Tuning a nanobody against a Pantoea NUMOD4 protein

The target was a NUMOD4 domain-containing protein from Pantoea, possibly a single domain of it: MIISATEEQWKPVPVEDYSRAYEVSTLGRVRGIDRIGSSDFFIRRIRGVIMKGRICSDGSKTVSLSVNRKRAKFCVDWLVASAFIANPHGYVTPRHLNNDLSDNRAVNLAWGTEAEVMQEATC

The starting nanobody, numbered sequentially along its chain, was: EVQLVESGGGLVQTGDSLRLSCAASGSGKFIYAWAWFRQAPGKQRELVARVPFGGDTYYADFAKVRFTISRDTAKQTVYLQMSSLRPEDTAVYYCAVRAGYRYYWGQGTQVTVSS

Predicted starting complex, target first:
Amino acid sequence: MIISATEEQWKPVPVEDYSRAYEVSTLGRVRGIDRIGSSDFFIRRIRGVIMKGRICSDGSKTVSLSVNRKRAKFCVDWLVASAFIANPHGYVTPRHLNNDLSDNRAVNLAWGTEAEVMQEATC
Amino acid sequence: EVQLVESGGGLVQTGDSLRLSCAASGSGKFIYAWAWFRQAPGKQRELVARVPFGGDTYYADFAKVRFTISRDTAKQTVYLQMSSLRPEDTAVYYCAVRAGYRYYWGQGTQVTVSS
Repeated sequence: MIISATEEQWKPVPVEDYSRAYEVSTLGRVRGIDRIGSSDFFIRRIRGVIMKGRICSDGSKTVSLSVNRKRAKFCVDWLVASAFIANPHGYVTPRHLNNDLSDNRAVNLAWGTEAEVMQEATC
Repeated sequence: EVQLVESGGGLVQTGDSLRLSCAASGSGKFIYAWAWFRQAPGKQRELVARVPFGGDTYYADFAKVRFTISRDTAKQTVYLQMSSLRPEDTAVYYCAVRAGYRYYWGQGTQVTVSS
């Protein structure tokens, strides 16, 4: 595995109804799925649109995703952690290692312990 | 704005089984995890079991053999099947969920196990 300082990796959003429509990245971005356009002579990639999301007053970030008229709001930190960070203990709340709630890069996230499950963010 | 309603508690005898249920209602929020906690008189609230969305179920040591957590995401409901109940399992059992950046708690359901 070779990862450069600028290389961004994408995986399907790890939620059954949304995984075919949206991806989440190691840099904390969420996008619609890239798709392949084709003609008789050419195949080209059509890139999905980056979701802007909403920044809460404490700096945390959410996105609203919609598939087949199902709309739900997701915490970006949870999407990134669930996609890229192993969770052998089944923890439920991501923790930001540098305490910057807007920094949802996978390298800045870890799964929080039971004590951190009891804490709440504003949004 | 997520509301939790527990049910299924009651008075039972040592060795009995009980199934607790917790139904979540509320608008537009994805539930990231379901959990059961309990609190016996004079003790701190403690985790019984939790199941994150898409992740492995976790059980406290006292619950590993005798209790089973399960969920029905279509019904937004979580269950706790308790078997081989003992007097030390007497407690108020609380359902909890993480939705958005908040944790929501039910009001609790009493389980009392007589000897």

All structures here, and all gains, losses and ties in binding, were computed rather than measured.

The first mutant, p.Asp56Lys in CDR2, was predicted to be affinity-neutral. The aspartate had only grazed the target's Gly90, and the lysine grazed Gly90 and Pro88. Reversing a charge so peripheral to the interface apparently mattered little, and the starting design remained the baseline.

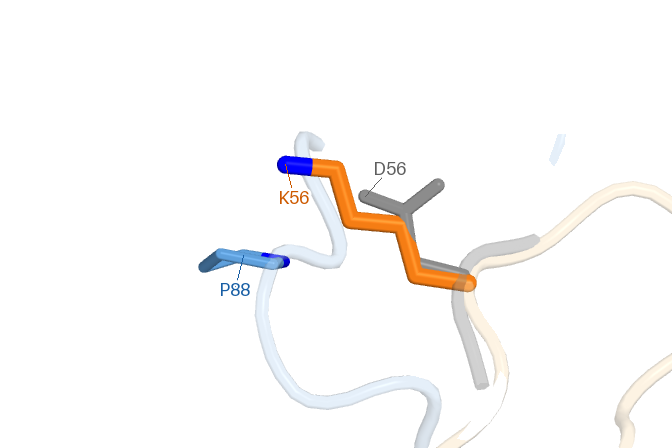
The p.Asp56Lys mutation near target Pro88, with the old side chain in gray, the new one in orange and the target's residues in blue. In every panel, a dashed line is a polar contact in that particular model; the text counts only contacts that most of the models share.

The binder with p.Phe30Arg in CDR1 was a weaker predicted hit than the baseline. Phe30 had rested against the target's Val15, Phe74 and Trp78, a greasy patch probably ill suited to a charged side chain. The mutant could not be placed reliably, and Phe30 stayed.

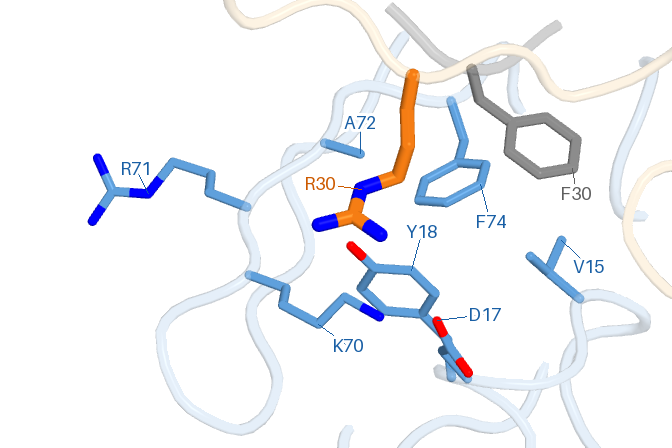
The p.Phe30Arg mutation with target Val15, Arg71 and Phe74.

Also in CDR1, p.Tyr32Asn probably made a worse binder and was dropped. Tyr32 had lain against the target's Phe74, Cys75 and Trp78 and hydrogen-bonded to the Cys75 backbone. The mutant's pose was uncertain, but asparagine likely lacked the reach and ring surface to do both jobs.

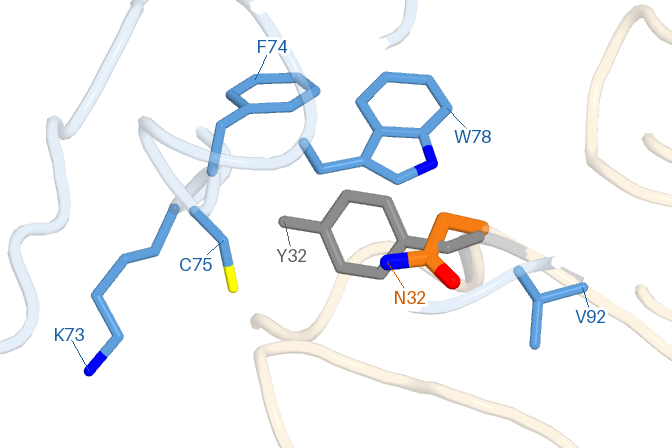
The p.Tyr32Asn mutation, overlaid on the baseline's pose, with target Phe74, Cys75 and Trp78.

When CDR3 received p.Tyr101Ser, predicted binding was essentially unchanged. The tyrosine had contacted the target's Ser60, Cys75 and Asp77 and hydrogen-bonded to the Lys61 backbone. Serine traded all this for a hydrogen bond to target Asp58, suggesting that the ring was dispensable. The baseline stood.

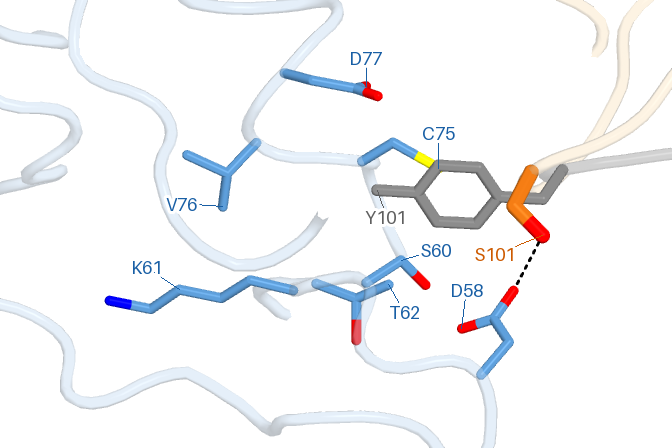
The p.Tyr101Ser mutation with target Asp58, Ser60 and Asp77.

The CDR2 mutation p.Tyr58Asn was predicted to enhance affinity and entered the baseline. Tyr58 had just brushed the target's His89, and asparagine made no lasting contact. Elsewhere, the binder's Gly28 and Phe30 gained backbone-to-backbone hydrogen bonds with target Lys73, while its Arg50 lost contact with target His89 and Tyr91. The benefit may therefore have been indirect, through a closer fit of CDR1.

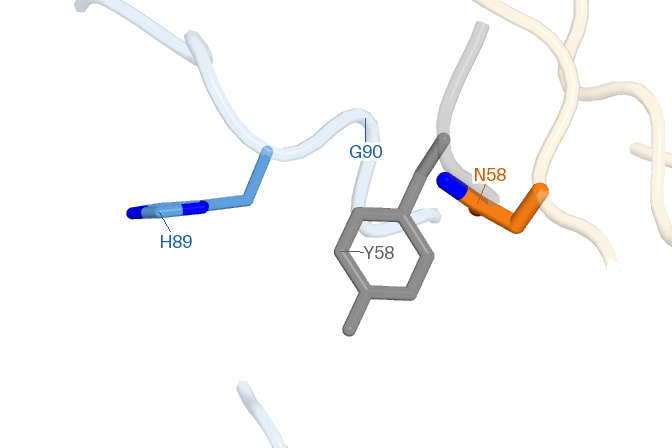
The p.Tyr58Asn mutation with target His89 and Gly90.

With p.Gly100Arg in CDR3, the binder was a far weaker predicted hit, and the glycine was kept. It had made only glancing contact with the target's Cys75, and no dependable pose emerged for the mutant. Arginine may have been too bulky, or the loop may have needed a backbone shape that glycine adopts more easily.

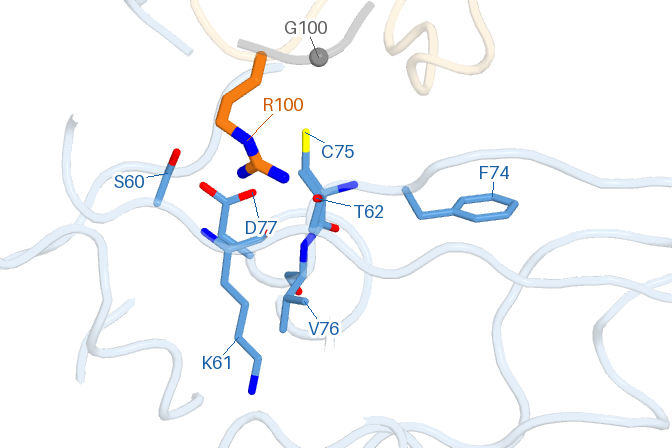
The p.Gly100Arg mutation, overlaid on the baseline's pose, with target Ser60, Thr62 and Cys75.

Next door, p.Tyr101Arg probably made a better binder and was carried forward. In place of tyrosine's contacts with the target's Ser60, Lys61, Cys75 and Asp77, arginine formed salt bridges with Asp58 and Asp77 and leaned on Leu101. Tyrosine and serine had performed alike here, so the likely advantage was a positive charge that reached the target's aspartates.

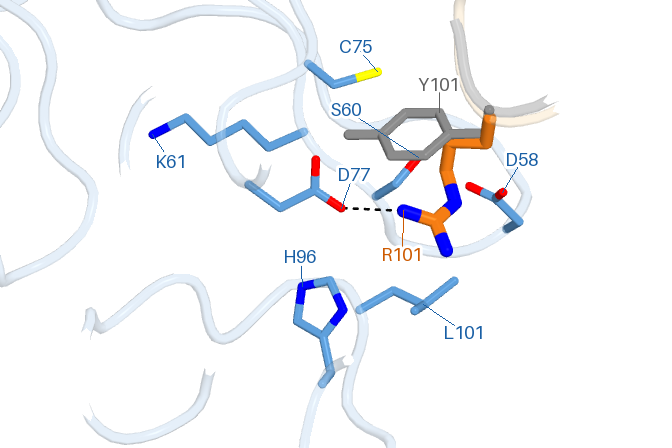
The p.Tyr101Arg mutation with target Asp58, Asp77 and Leu101.

Back in CDR1, p.Phe30Ala brought a steep decline in predicted binding and was discarded. Phe30 had covered the target's Val15, Phe74 and Trp78 while its backbone bonded to Lys73, whereas the mutant had no trustworthy pose. Alanine can still make backbone hydrogen bonds, so this result and the earlier arginine both pointed to a need for the large hydrophobic ring.

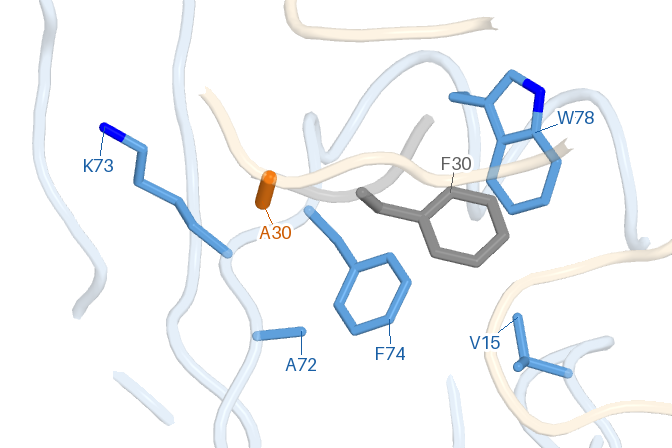
The p.Phe30Ala mutation with target Val15, Phe74 and Trp78.

The p.Tyr32Trp mutation was predicted to reduce affinity sharply, and Tyr32 was retained. In this baseline it hydrogen-bonded to the target's Cys75 backbone and nestled against Cys75, Trp78 and Val92. The mutant's position could not be resolved with confidence. Since both smaller asparagine and larger tryptophan fared worse, the site seemed to suit tyrosine's particular size and hydroxyl group.

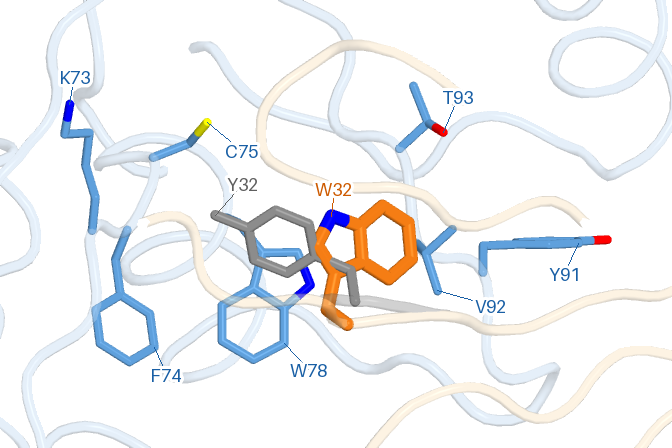
The p.Tyr32Trp mutation, overlaid on the baseline's pose, with target Cys75, Trp78 and Val92.

The binder with p.Gly28Asp in CDR1 was a stronger predicted hit and became the baseline. Glycine had offered only its backbone hydrogen bond to the target's Lys73. Aspartate preserved that bond and added a salt bridge to target Arg71, plausibly gaining from the opposite charge without disturbing the backbone pairing.

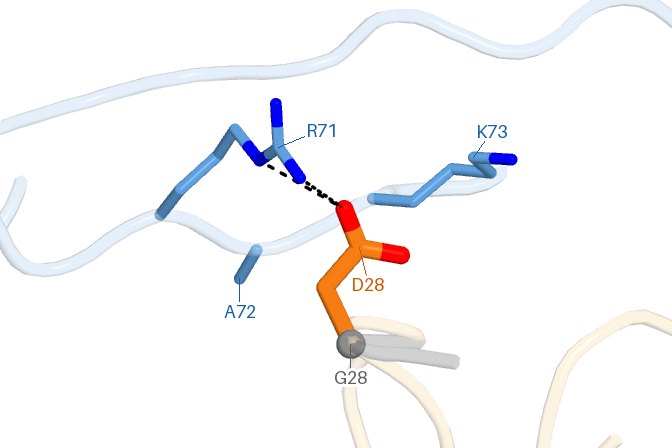
The p.Gly28Asp mutation with target Arg71 and Lys73.

The neighboring p.Lys29Phe probably made a much worse binder and was not kept. Lysine had scarcely met the target's Lys73, whereas phenylalanine pressed against Thr62 and Lys73. Meanwhile, the binder's Tyr32 lost contact with target Val92. The new ring may have gained its contacts at the expense of the rest of the loop's fit.

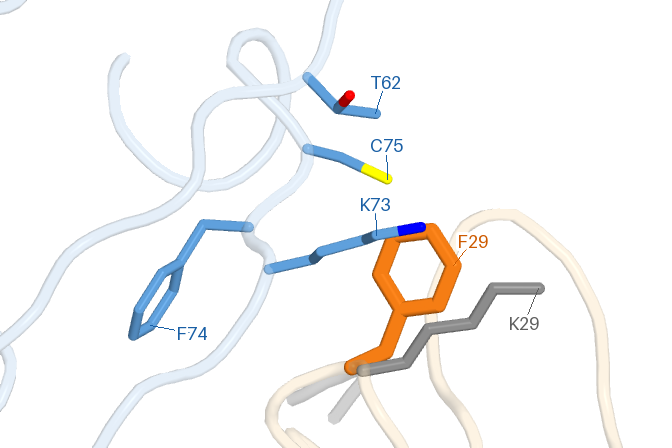
The p.Lys29Phe mutation with target Thr62 and Lys73.

Introducing p.Phe53Trp into CDR2 left predicted binding about where it was. Both rings sat against the target's Val15 and Trp78. This side of the hydrophobic patch seemed to have room for a larger aromatic but offered it no new partner, and Phe53 stayed.

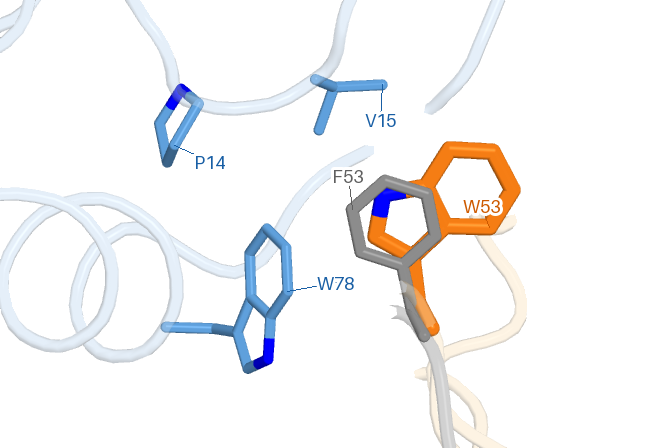
The p.Phe53Trp mutation with target Pro14, Val15 and Trp78.

In CDR3, p.Arg101Asn was predicted to lower affinity greatly and was set aside. In this baseline, arginine formed a salt bridge with the target's Asp77 and touched Leu101. Asparagine instead hydrogen-bonded to Asp58, much as serine had. The pose shifted, with the binder's Phe30 losing target Trp78 and its Tyr32 losing Val92, which suggested that arginine helped hold the wider interface in place.

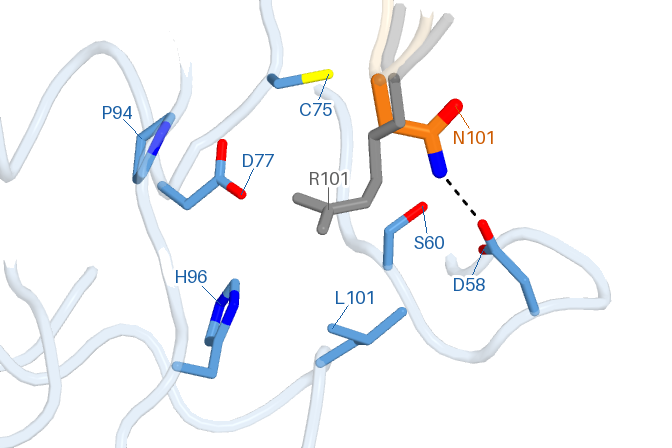
The p.Arg101Asn mutation with target Asp58, Asp77 and Leu101.

The binder with p.Arg101Phe was a far weaker predicted hit, so Arg101 remained. Phenylalanine lay against the target's Ser60, Thr62, Cys75 and Cys123, but the Asp77 salt bridge and Leu101 contact were gone, and the binder's Tyr32 again parted from target Val92. Nonpolar contact apparently could not replace the charge pairing.

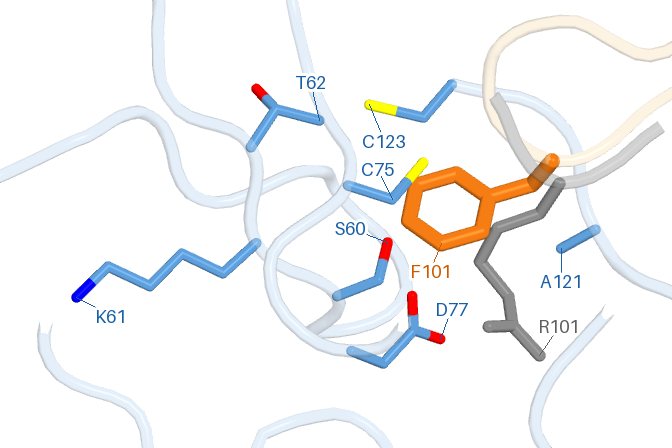
The p.Arg101Phe mutation with target Ser60, Thr62, Cys75, Asp77 and Cys123.

Further along CDR3, p.Tyr103Val was probably a neutral change. Tyr103 had touched the target's Val92 and Val117 in the starting design but by now had no consistent partner. Valine reached target Met118, apparently too modest a contact to matter, and the baseline was unchanged.

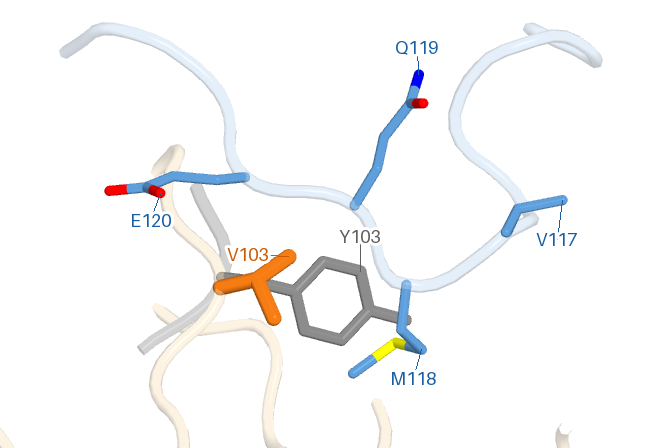
The p.Tyr103Val mutation with target Val117 and Met118.

When the same position received p.Tyr103Asn, predicted binding improved, and the mutation was adopted. Where tyrosine had no steady partner, asparagine only skimmed the target's Val117, Met118, Gln119 and Glu120, and the binder's Arg98 stopped packing against target Thr93. These contacts did not explain the gain, though a small polar residue may suit a partly exposed position better than tyrosine or valine.

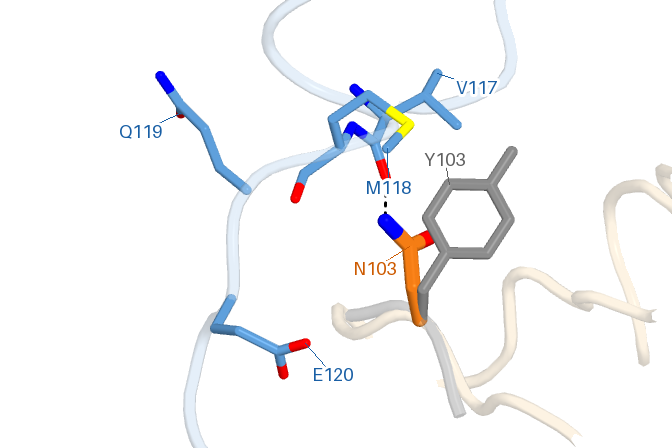
The p.Tyr103Asn mutation with target Val117, Met118, Gln119 and Glu120.

The best design overall combined p.Gly28Asp, p.Tyr58Asn, p.Tyr101Arg and p.Tyr103Asn. It had a confidently modelled interface and was predicted to bind far better than the starting nanobody: EVQLVESGGGLVQTGDSLRLSCAASGSDKFIYAWAWFRQAPGKQRELVARVPFGGDTNYADFAKVRFTISRDTAKQTVYLQMSSLRPEDTAVYYCAVRAGRRNYWGQGTQVTVSS

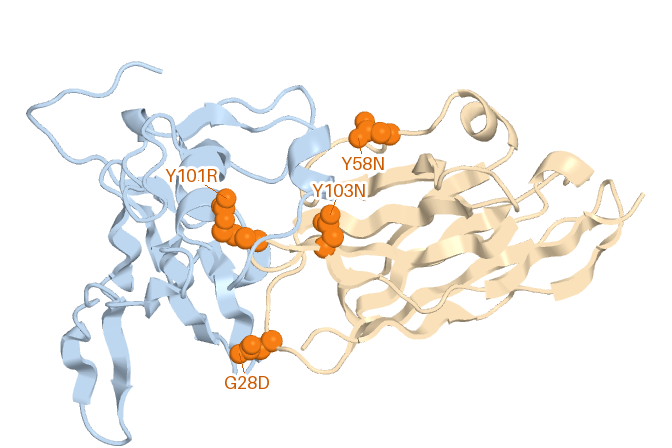
The final complex, with the target in pale blue, the binder in pale orange and the side chains that differ from the start as orange spheres.

For this target, the predictions favored a binder with an aromatic core. Phe30 and either phenylalanine or tryptophan at binder position 53 covered the target's hydrophobic patch around Val15 and Trp78, while Tyr32 combined ring packing with a hydrogen bond to the target's Cys75 backbone. Around that core they favored matched charges, with binder Asp28 facing target Arg71 and binder Arg101 facing target Asp58 and Asp77. Small, polar asparagine was preferred at binder positions 58 and 103, for less clear reasons.

The final model also paired the CDR1 backbone with target Lys73, binder Arg50 with target Glu114, binder Ala33 and Arg98 with target Val92, and framework Phe37 and Trp105 with target Met118, though the importance of these contacts was never tested separately. The predictions argued against shrinking or charging Phe30, resizing Tyr32, putting a ring at binder position 29 or arginine at 100, and giving up the positive charge at 101, even in exchange for more packing.